The target is a YbgA family protein from an unclassified Treponema.

Target sequence: MNTQKKAAQKLWAENKYLVLSKSQKIYKEIREYLKKDTANPDELKLLIDNALKLDENKSEIINTLQHIWGYFKNSADEDEKTHFFYLMSRYKENKIDQNEVLSYLSTLLKKYPNKYLEASTIFNQHTPTQSIGVCCSHKVVAVGFNTFVTTQSVGVLNPPHE

Starting minibinder sequence: MSEEEIKEEIEELMEALEILLKMMMKLAGSGKDDSAAKKAFFEVMDLWEEAVVKLFEEEYEEEEEEMEEEEEQ

Predicted complex (target, then binder):
Amino acid sequence: MNTQKKAAQKLWAENKYLVLSKSQKIYKEIREYLKKDTANPDELKLLIDNALKLDENKSEIINTLQHIWGYFKNSADEDEKTHFFYLMSRYKENKIDQNEVLSYLSTLLKKYPNKYLEASTIFNQHTPTQSIGVCCSHKVVAVGFNTFVTTQSVGVLNPPHE
Amino acid sequence: MSEEEIKEEIEELMEALEILLKMMMKLAGSGKDDSAAKKAFFEVMDLWEEAVVKLFEEEYEEEEEEMEEEEEQ
């Protein structure tokens, strides 16, 4: 019993951000389920798998990415904060997908280790594919404050009067 | 005020702060001394980040408790 519930709690910690990115409602339902002494990993896996079958939900993904960001707010430097803000803006504009933001957060996690986040499969699902993604986009450039300001100003202050 | 209503208000605040951050970046780009503009920008960013922490406060507390329970093992 205690071993089964501990295994379920470990499985949950590993997958909670994936579930949250799909449905805050199911996330809360699983939290209630795990209060039971009879909670077990096989039943939990079914609940998780059902959540992960849902279509992408942009607002839930935004909430999840912002939640993860909160772990870095006191460690990240000004360029890293500006880059996260830039990436989130591009995600909200449908210019990039969530994997590009998650890839950046993964680089922050390597620089600022956090045991709770390191256990999460939302980061562990980037594999040699993560390395391939970096390789395929060698020009992944962090956008710092000065770079972000220049990019925004050029786009706004350079109307088509040439 | 319900928990849902509070979270909605925080989300609205975050959206407003994001708009302000974008505007401040445009103004700084046309300004002279980027040191003062940079400082102001990150003061607003701090407010946005505080809103993030407040939005997920309950979840962070649970996650901290989970880590403490692991250490008791």
């Amino acid at each position: 019993m205690n071993t089964q519930k501990k295994a379920a709690q470990k499985l949950w910690a590993e997958n909670k951000y994936l579930v949250l990115s799909k449905s805050q409602k199911i996330y809360k339902e699983i939290r209630e389920y795990l209060k039971k002494d009879t909670a077990n990993p096989d039943e939990l896996k079914l609940l998780i798998d059902n959540a992960l079958k849902l279509d992408e939900n942009k607002s839930e993904i935004i909430n999840t990415l912002q939640h993860i960001w909160g772990y870095f707010k006191n460690s990240a430097d000004e360029d890293e904060k500006t880059h996260f803000f830039y990436l989130m803006s591009r995600y909200k504009e449908n210019k990039i997908d969530q994997n590009e933001v998650l890839s950046y957060l993964s680089t922050l996690l390597k620089k600022y280790p956090n045991k709770y986040l390191e256990a999460s499969t939302i980061f562990n699902q980037h594999t040699p594919t993560q390395s391939i993604g970096v390789c395929c986009s060698h020009k992944v450039v962090a956008v710092g404050f000065n770079t972000f300001v220049t990019t925004q100003s050029v786009g706004v202050l350079n109307p088509p009067h040439e | 005020m319900s928990e849902e209503e509070i979270k909605e208000e925080i989300e609205e605040l975050m959206e407003a702060l994001e708009i302000l951050l974008k505007m401040m970046m445009k103004l700084a780009g046309s300004g002279k001394d980027d040191s003062a503009a940079k400082k102001a920008f990150f003061e607003v960013m701090d407010l946005w980040e505080e809103a993030v922490v407040k939005l997920f406060e309950e979840e962070y507390e649970e996650e901290e408790e989970e880590m403490e329970e692991e250490e008791e093992q």

All structures here are computed, so every effect on binding is a prediction rather than a measurement.

## Mutant 1: K22A and K26E

What do K22A and K26E, in the binder's first helix, do to affinity?

Result: They lower predicted affinity sharply. Lys22 rests against target Phe85, which alanine only grazes, and position 26 has no lasting contact either way. Binder Glu63 also loses its packing with target Tyr17, while other contacts form. Neither swap can be blamed alone.

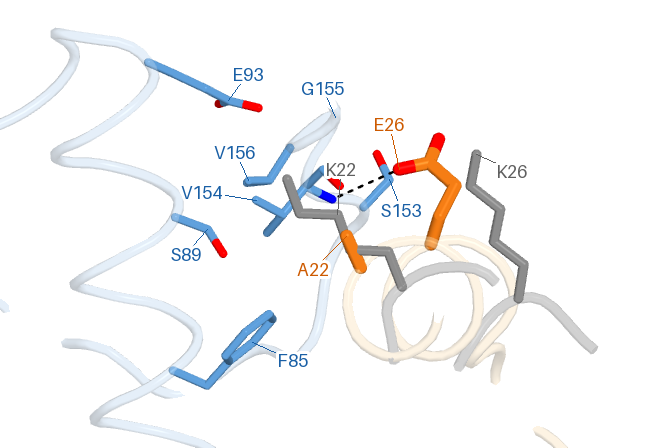
K22A and K26E near target Phe85, Ser89 and Glu93, with old side chains gray, new ones orange and target residues blue. Throughout, dashed lines are the polar contacts of just the one model drawn; only those that persist from model to model count as bonds in the text.

## Mutant 2: F42D

Is there any binding penalty from F42D, in the second helix?

Result: Yes, a large predicted penalty. Phe42 lies against target Glu78 and Phe145, and with aspartate the binder has no reliable placement. Trading a hydrophobic ring for a negative charge beside Glu78 is a likely cause.

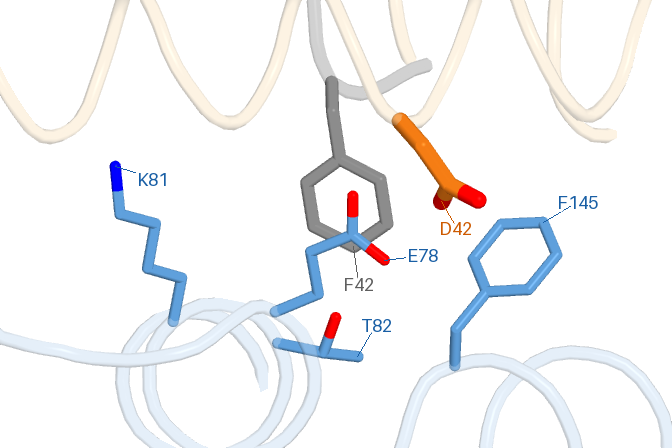
F42D overlaid on the parent pose, beside target Glu78 and Phe145.

## Mutant 3: K38G

Is K38G, in the second helix, an improvement over the parent sequence?

Result: No, it is predicted to be a big step backward. Lys38 forms a salt bridge with target Glu78 and touches target Phe145, whereas the mutant's position is uncertain. Glycine removes the side chain and may also loosen the helix.

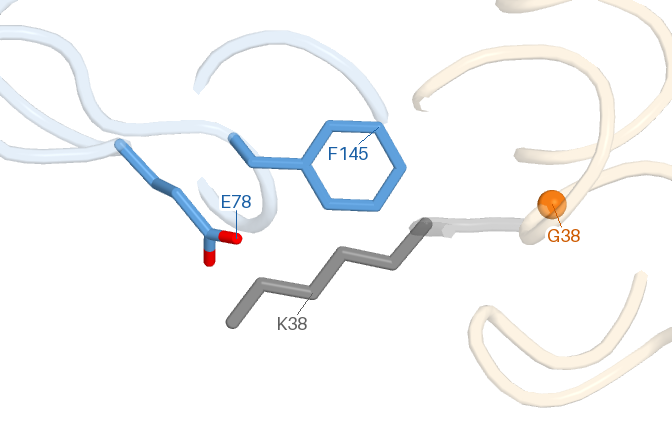
K38G overlaid on the parent pose, with target Glu78 and Phe145.

## Mutant 4: A28V

What does A28V do to the binder's affinity?

Result: Predicted affinity holds steady, and the swap is not kept. First-helix Ala28 only brushes target Phe145 and Val149, and valine finds no lasting partner, so little seems to be at stake.

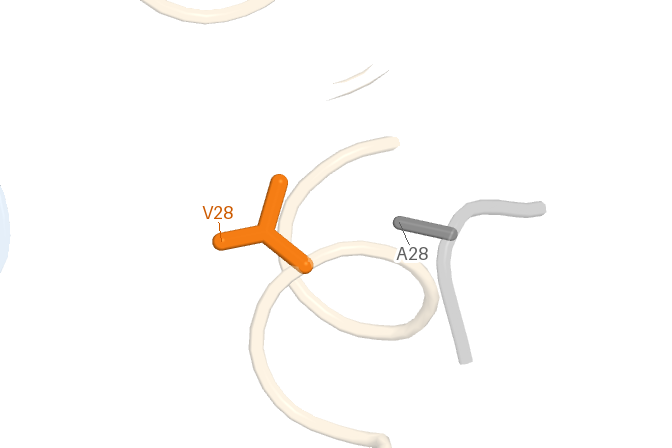
A28V, with no target residue near enough to draw.

## Mutant 5: K22Q and K38E

Do K22Q and K38E make a better binder than the parent sequence?

Result: No, a much poorer one is predicted. Binder Lys22 normally meets target Phe85 and binder Lys38 pairs with target Glu78, but this mutant cannot be placed with confidence. Repulsion between the new glutamate and Glu78 is plausible, though K22Q may contribute.

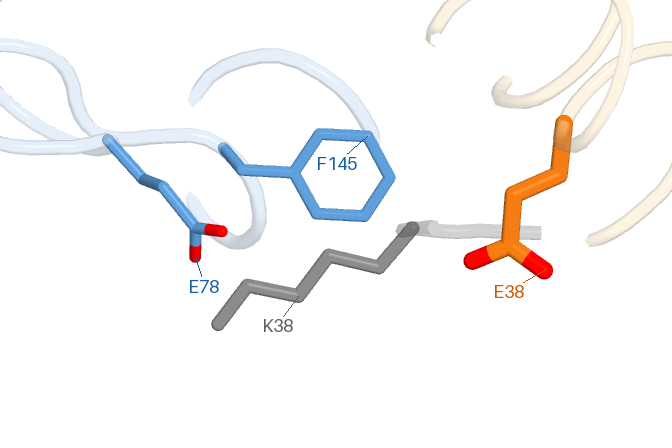
K38E overlaid on the parent pose, near target Glu78 and Phe145.

## Mutant 6: L21F and E49Q

How do L21F and E49Q, one in each helix, affect affinity?

Result: They leave predicted affinity about unchanged and are not kept. Phe21 meets target Phe85 as leucine does. Gln49 keeps the hydrogen bond to target Trp69 but, being neutral, gives up the salt bridge to target Lys81. The binder shifts, its Lys38 losing the bridge to target Glu78 while its Glu3 gains one to target Lys28, perhaps in compensation.

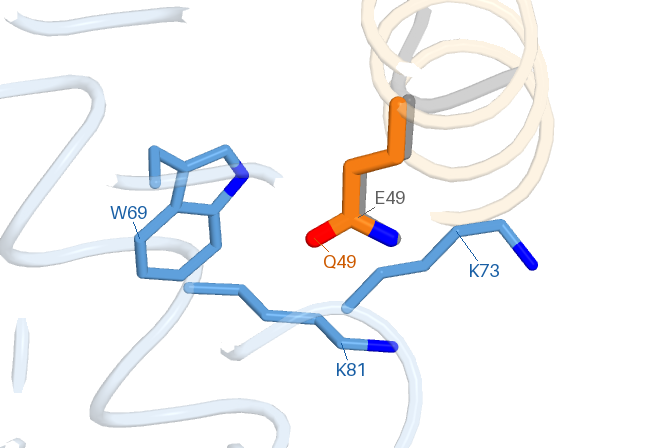
E49Q among target Trp69, Lys73 and Lys81.

## Mutant 7: G29L

Does G29L carry a binding penalty?

Result: Yes, a heavy one is predicted. First-helix Gly29 just reaches target Val149 and Ser153, and with leucine no dependable pose emerges. There may be too little room for a bulky side chain.

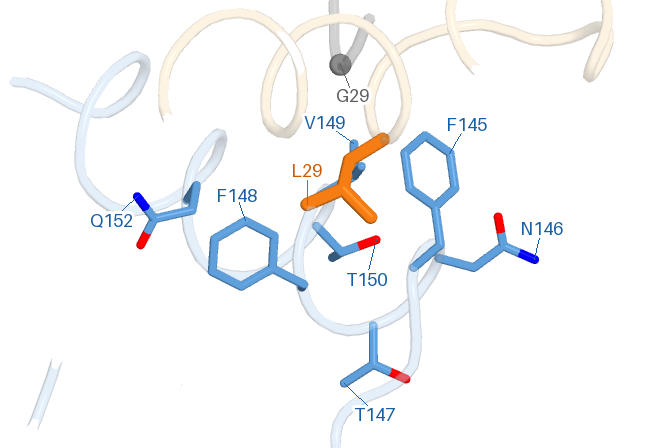
G29L overlaid on the parent pose, near target Phe145, Phe148 and Val149.

## Mutant 8: E66R

Does E66R, late in the second helix, improve on the parent sequence?

Result: Yes, predicted binding improves, and this becomes the new parent sequence. Glu66 forms a salt bridge with target Lys16 and a hydrogen bond with target Tyr116, while arginine instead lies against target Gln9.

The binder also shifts. Its Glu3, Lys7 and Met14 engage target Lys28, Gln24 and Phe85, respectively, as its Leu21 and Lys22 leave Phe85. The gain may come from this broader repositioning.

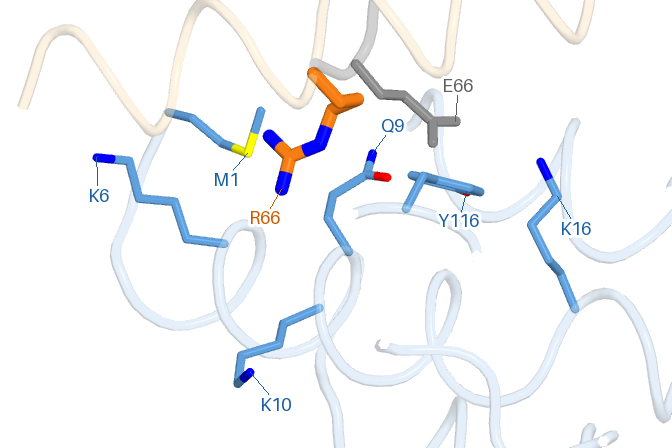
E66R with target Gln9, Lys16 and Tyr116.

## Mutant 9: V53L

What does V53L do to affinity for the target?

Result: Nothing meaningful is predicted, so valine stays. Both side chains reach from the second helix to target Lys73, suggesting that either aliphatic shape suits its hydrocarbon stem.

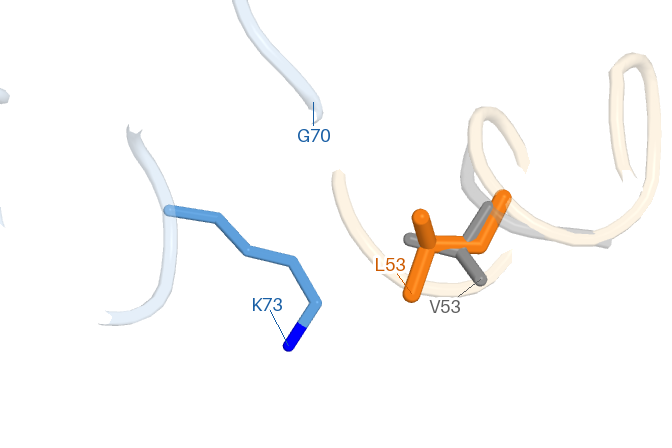
V53L beside target Gly70 and Lys73.

## Mutant 10: S35A

Is the S35A version a better binder than the parent sequence?

Result: No, it is predicted to be far poorer. Neither residue at this second-helix position holds a target contact, so there is no direct explanation. The binder does shift, losing contacts that its Glu3, Lys7 and Met14 gain with E66R.

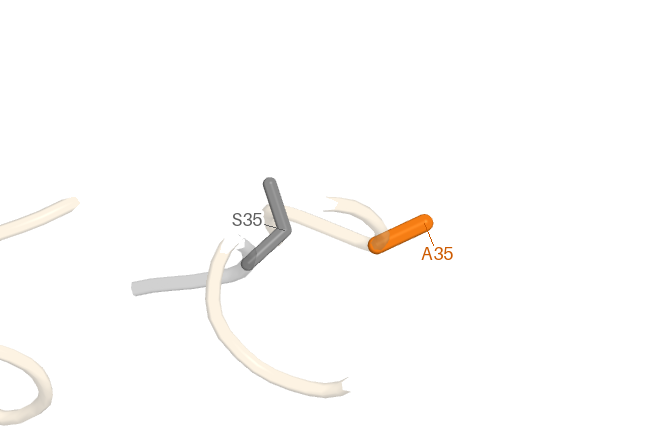
S35A, with no target residue close enough to show.

## Mutant 11: E49F and E63K

What do the second-helix swaps E49F and E63K do to affinity?

Result: They lower predicted affinity greatly. Phe49 still touches target Trp69 and Lys81, but without glutamate's hydrogen bond and salt bridge. Lys63 keeps hydrogen bonds to target Tyr17 and Tyr71, yet puts a positive charge by target Lys16, where Glu63 forms a salt bridge. Either lost pairing could matter.

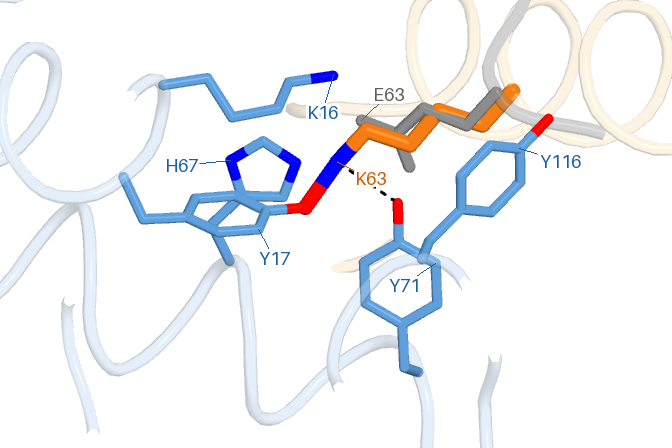
E63K with target Lys16, Tyr17 and Tyr71.

## Mutant 12: F42H and F56H

Any binding penalty from F42H and F56H, both in the second helix?

Result: Yes, a large computed penalty. His42 retains contact with target Glu78, and His56 with target Asn63 and His67, even adding a hydrogen bond to the latter. These sites may prefer less polar rings, though binder Glu3, Lys7 and Met14 also lose contacts.

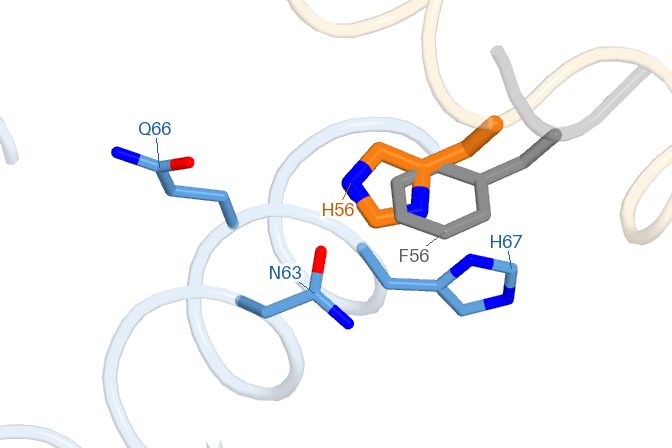
F56H beside target Asn63, Gln66 and His67.

## Mutant 13: L21S and F42Y

Are L21S and F42Y an improvement over the parent sequence?

Result: No, predicted binding takes a long step backward. Leu21 now leans on target Tyr86, a contact that small, polar serine loses. Tyr42 stays against target Glu78 and adds a hydrogen bond to target Thr82. Lost hydrophobic contact may be responsible, but neither swap is tested alone.

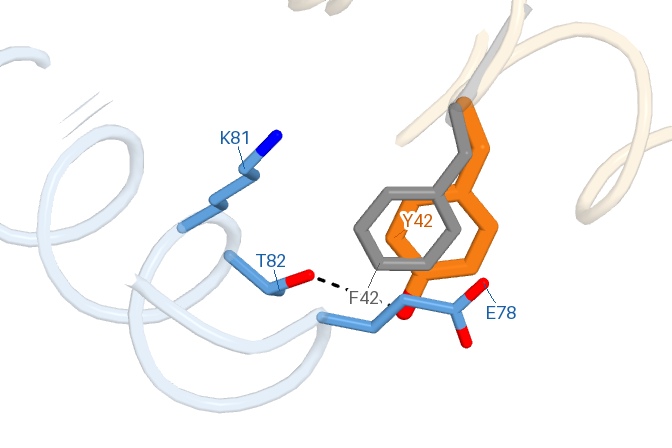
F42Y with target Glu78, Lys81 and Thr82.

## Mutant 14: Y60H

What does Y60H do to the binder's affinity?

Result: It lowers predicted affinity. Second-helix Tyr60 sits against target His67 and Tyr71 and hydrogen-bonds to the His67 backbone. Histidine keeps only the Tyr71 contact, probably because it lacks tyrosine's reach.

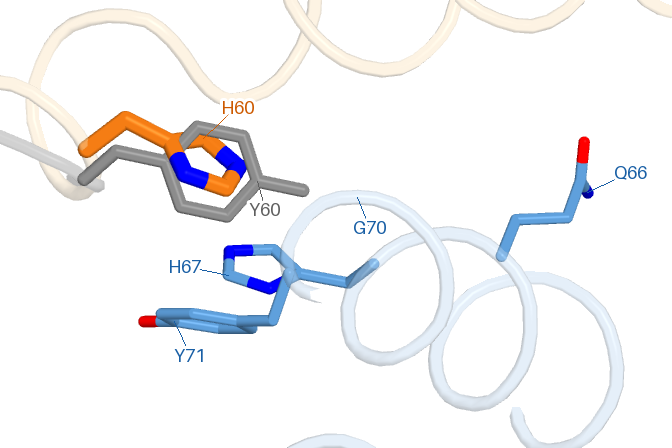
Y60H near target His67, Gly70 and Tyr71.

## Mutant 15: F56N

Does F56N make a better binder?

Result: No, a far poorer one is predicted. Phe56 spans target Asn63 and His67, while asparagine engages only His67, with a new hydrogen bond. This single swap suggests that a broad nonpolar surface is worth more here than an added polar bond.

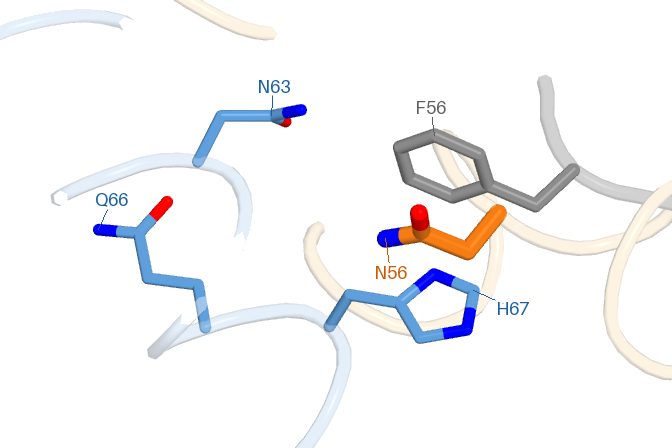
F56N with target Asn63, Gln66 and His67.

## Mutant 16: E18V

How does E18V, in the first helix, affect affinity?

Result: Predicted affinity is essentially unchanged, and glutamate stays. Valine preserves the contact with target Phe85 but drops the salt bridge to target Lys92, so that bridge appears dispensable.

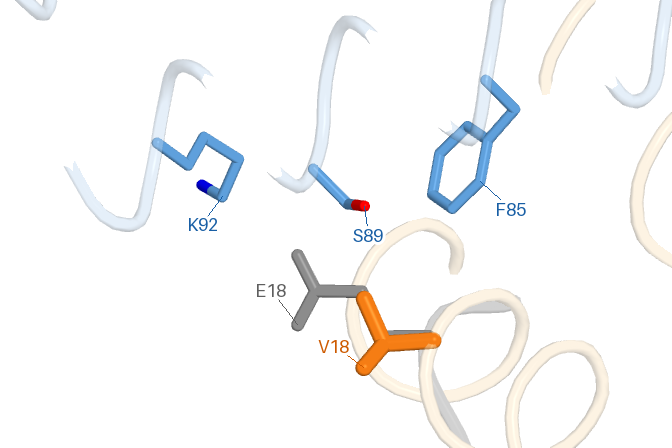
E18V beside target Phe85, Ser89 and Lys92.

## Mutant 17: F41R and F56M

Is there a binding cost to F41R and F56M, in the second helix?

Result: Yes, a steep predicted cost. Phe41 rests on target Thr82 and Phe85, and binder Phe56 on target Asn63 and His67. The mutant has no trustworthy pose. Losing either ring, or bringing a charge to Phe85, could explain it.

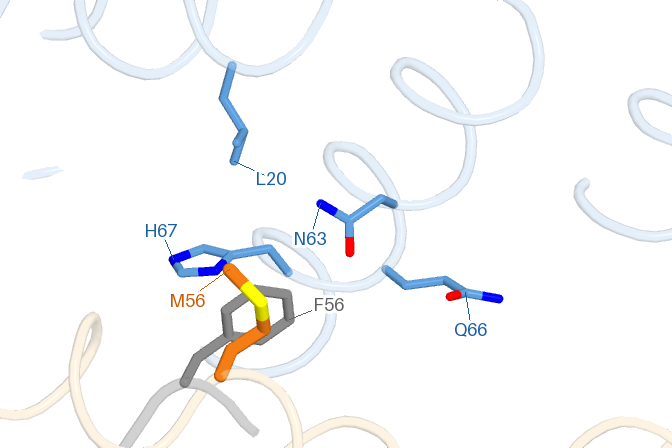
F56M overlaid on the parent pose, near target Asn63 and His67.

## Mutant 18: W48Y and V52I

Do W48Y and V52I, midway along the second helix, improve on the parent sequence?

Result: Yes, predicted binding improves, and both are kept. Tyr48 retains tryptophan's hydrogen bond to target Gln66 but trades target Trp69, Phe84 and Met88 for Phe85. Binder Ile52 touches target Gln66, as valine does. Binder Met45 now reaches target Trp69, and binder Arg66 reaches target Tyr116. The smaller ring may let its neighbors settle, though the credit belongs to the pair.

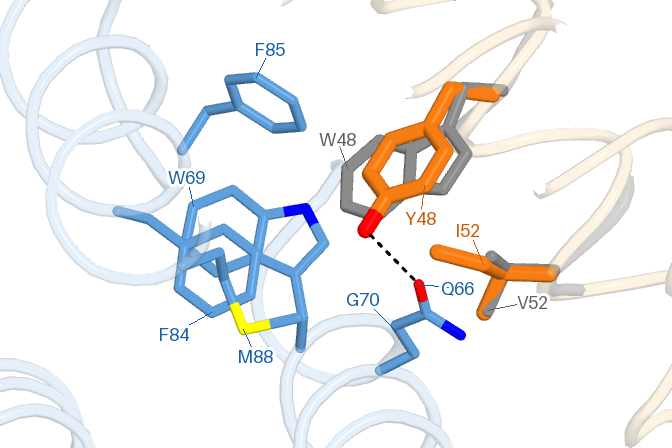
W48Y and V52I with target Gln66, Trp69, Phe84 and Phe85.

## What this target wants

The best design carries E66R, W48Y and V52I. It is predicted to bind far better than the starting design, with a confidently modeled interface.

Final sequence: MSEEEIKEEIEELMEALEILLKMMMKLAGSGKDDSAAKKAFFEVMDLYEEAIVKLFEEEYEEEEERMEEEEEQ

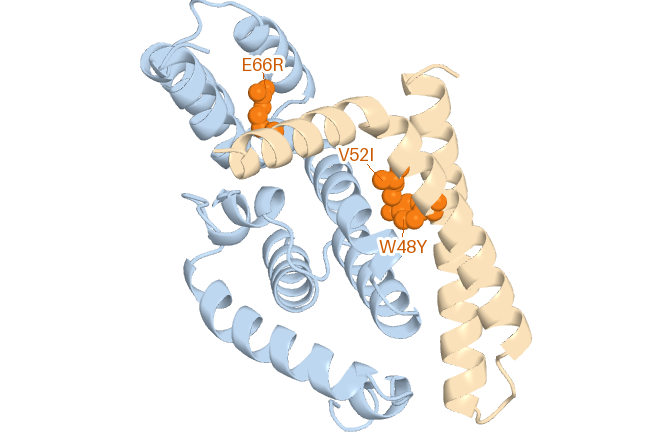
The final complex, with the target pale blue, the binder pale orange and changed side chains as orange spheres.

The predictions favor aromatic residues along the binder's second helix: Phe42 against target Glu78, Phe56 across target Asn63 and His67, and Tyr60 reaching the target's His67 backbone. Binder Met14, Leu17, Leu21, Met25 and Phe41 add nonpolar cover over target Phe85 and Tyr86, and the binder's Tyr48 and Ile52 are favored together at target Gln66.

Among charges, the predictions favor binder Arg66 near target Gln9 and, judging from a paired swap, binder Glu49 and Glu63 facing target Lys81 and Lys16. Binder positions 18, 28 and 53 tolerate the aliphatic replacements tried.

For predicted binding, avoid polar replacements for the binder's Phe42 and Phe56, a shorter ring at position 60 and bulk at Gly29. Keep its Ser35 and Lys38 too: neither holds a steady contact in the final complex, yet each single swap tried there carries a large predicted cost.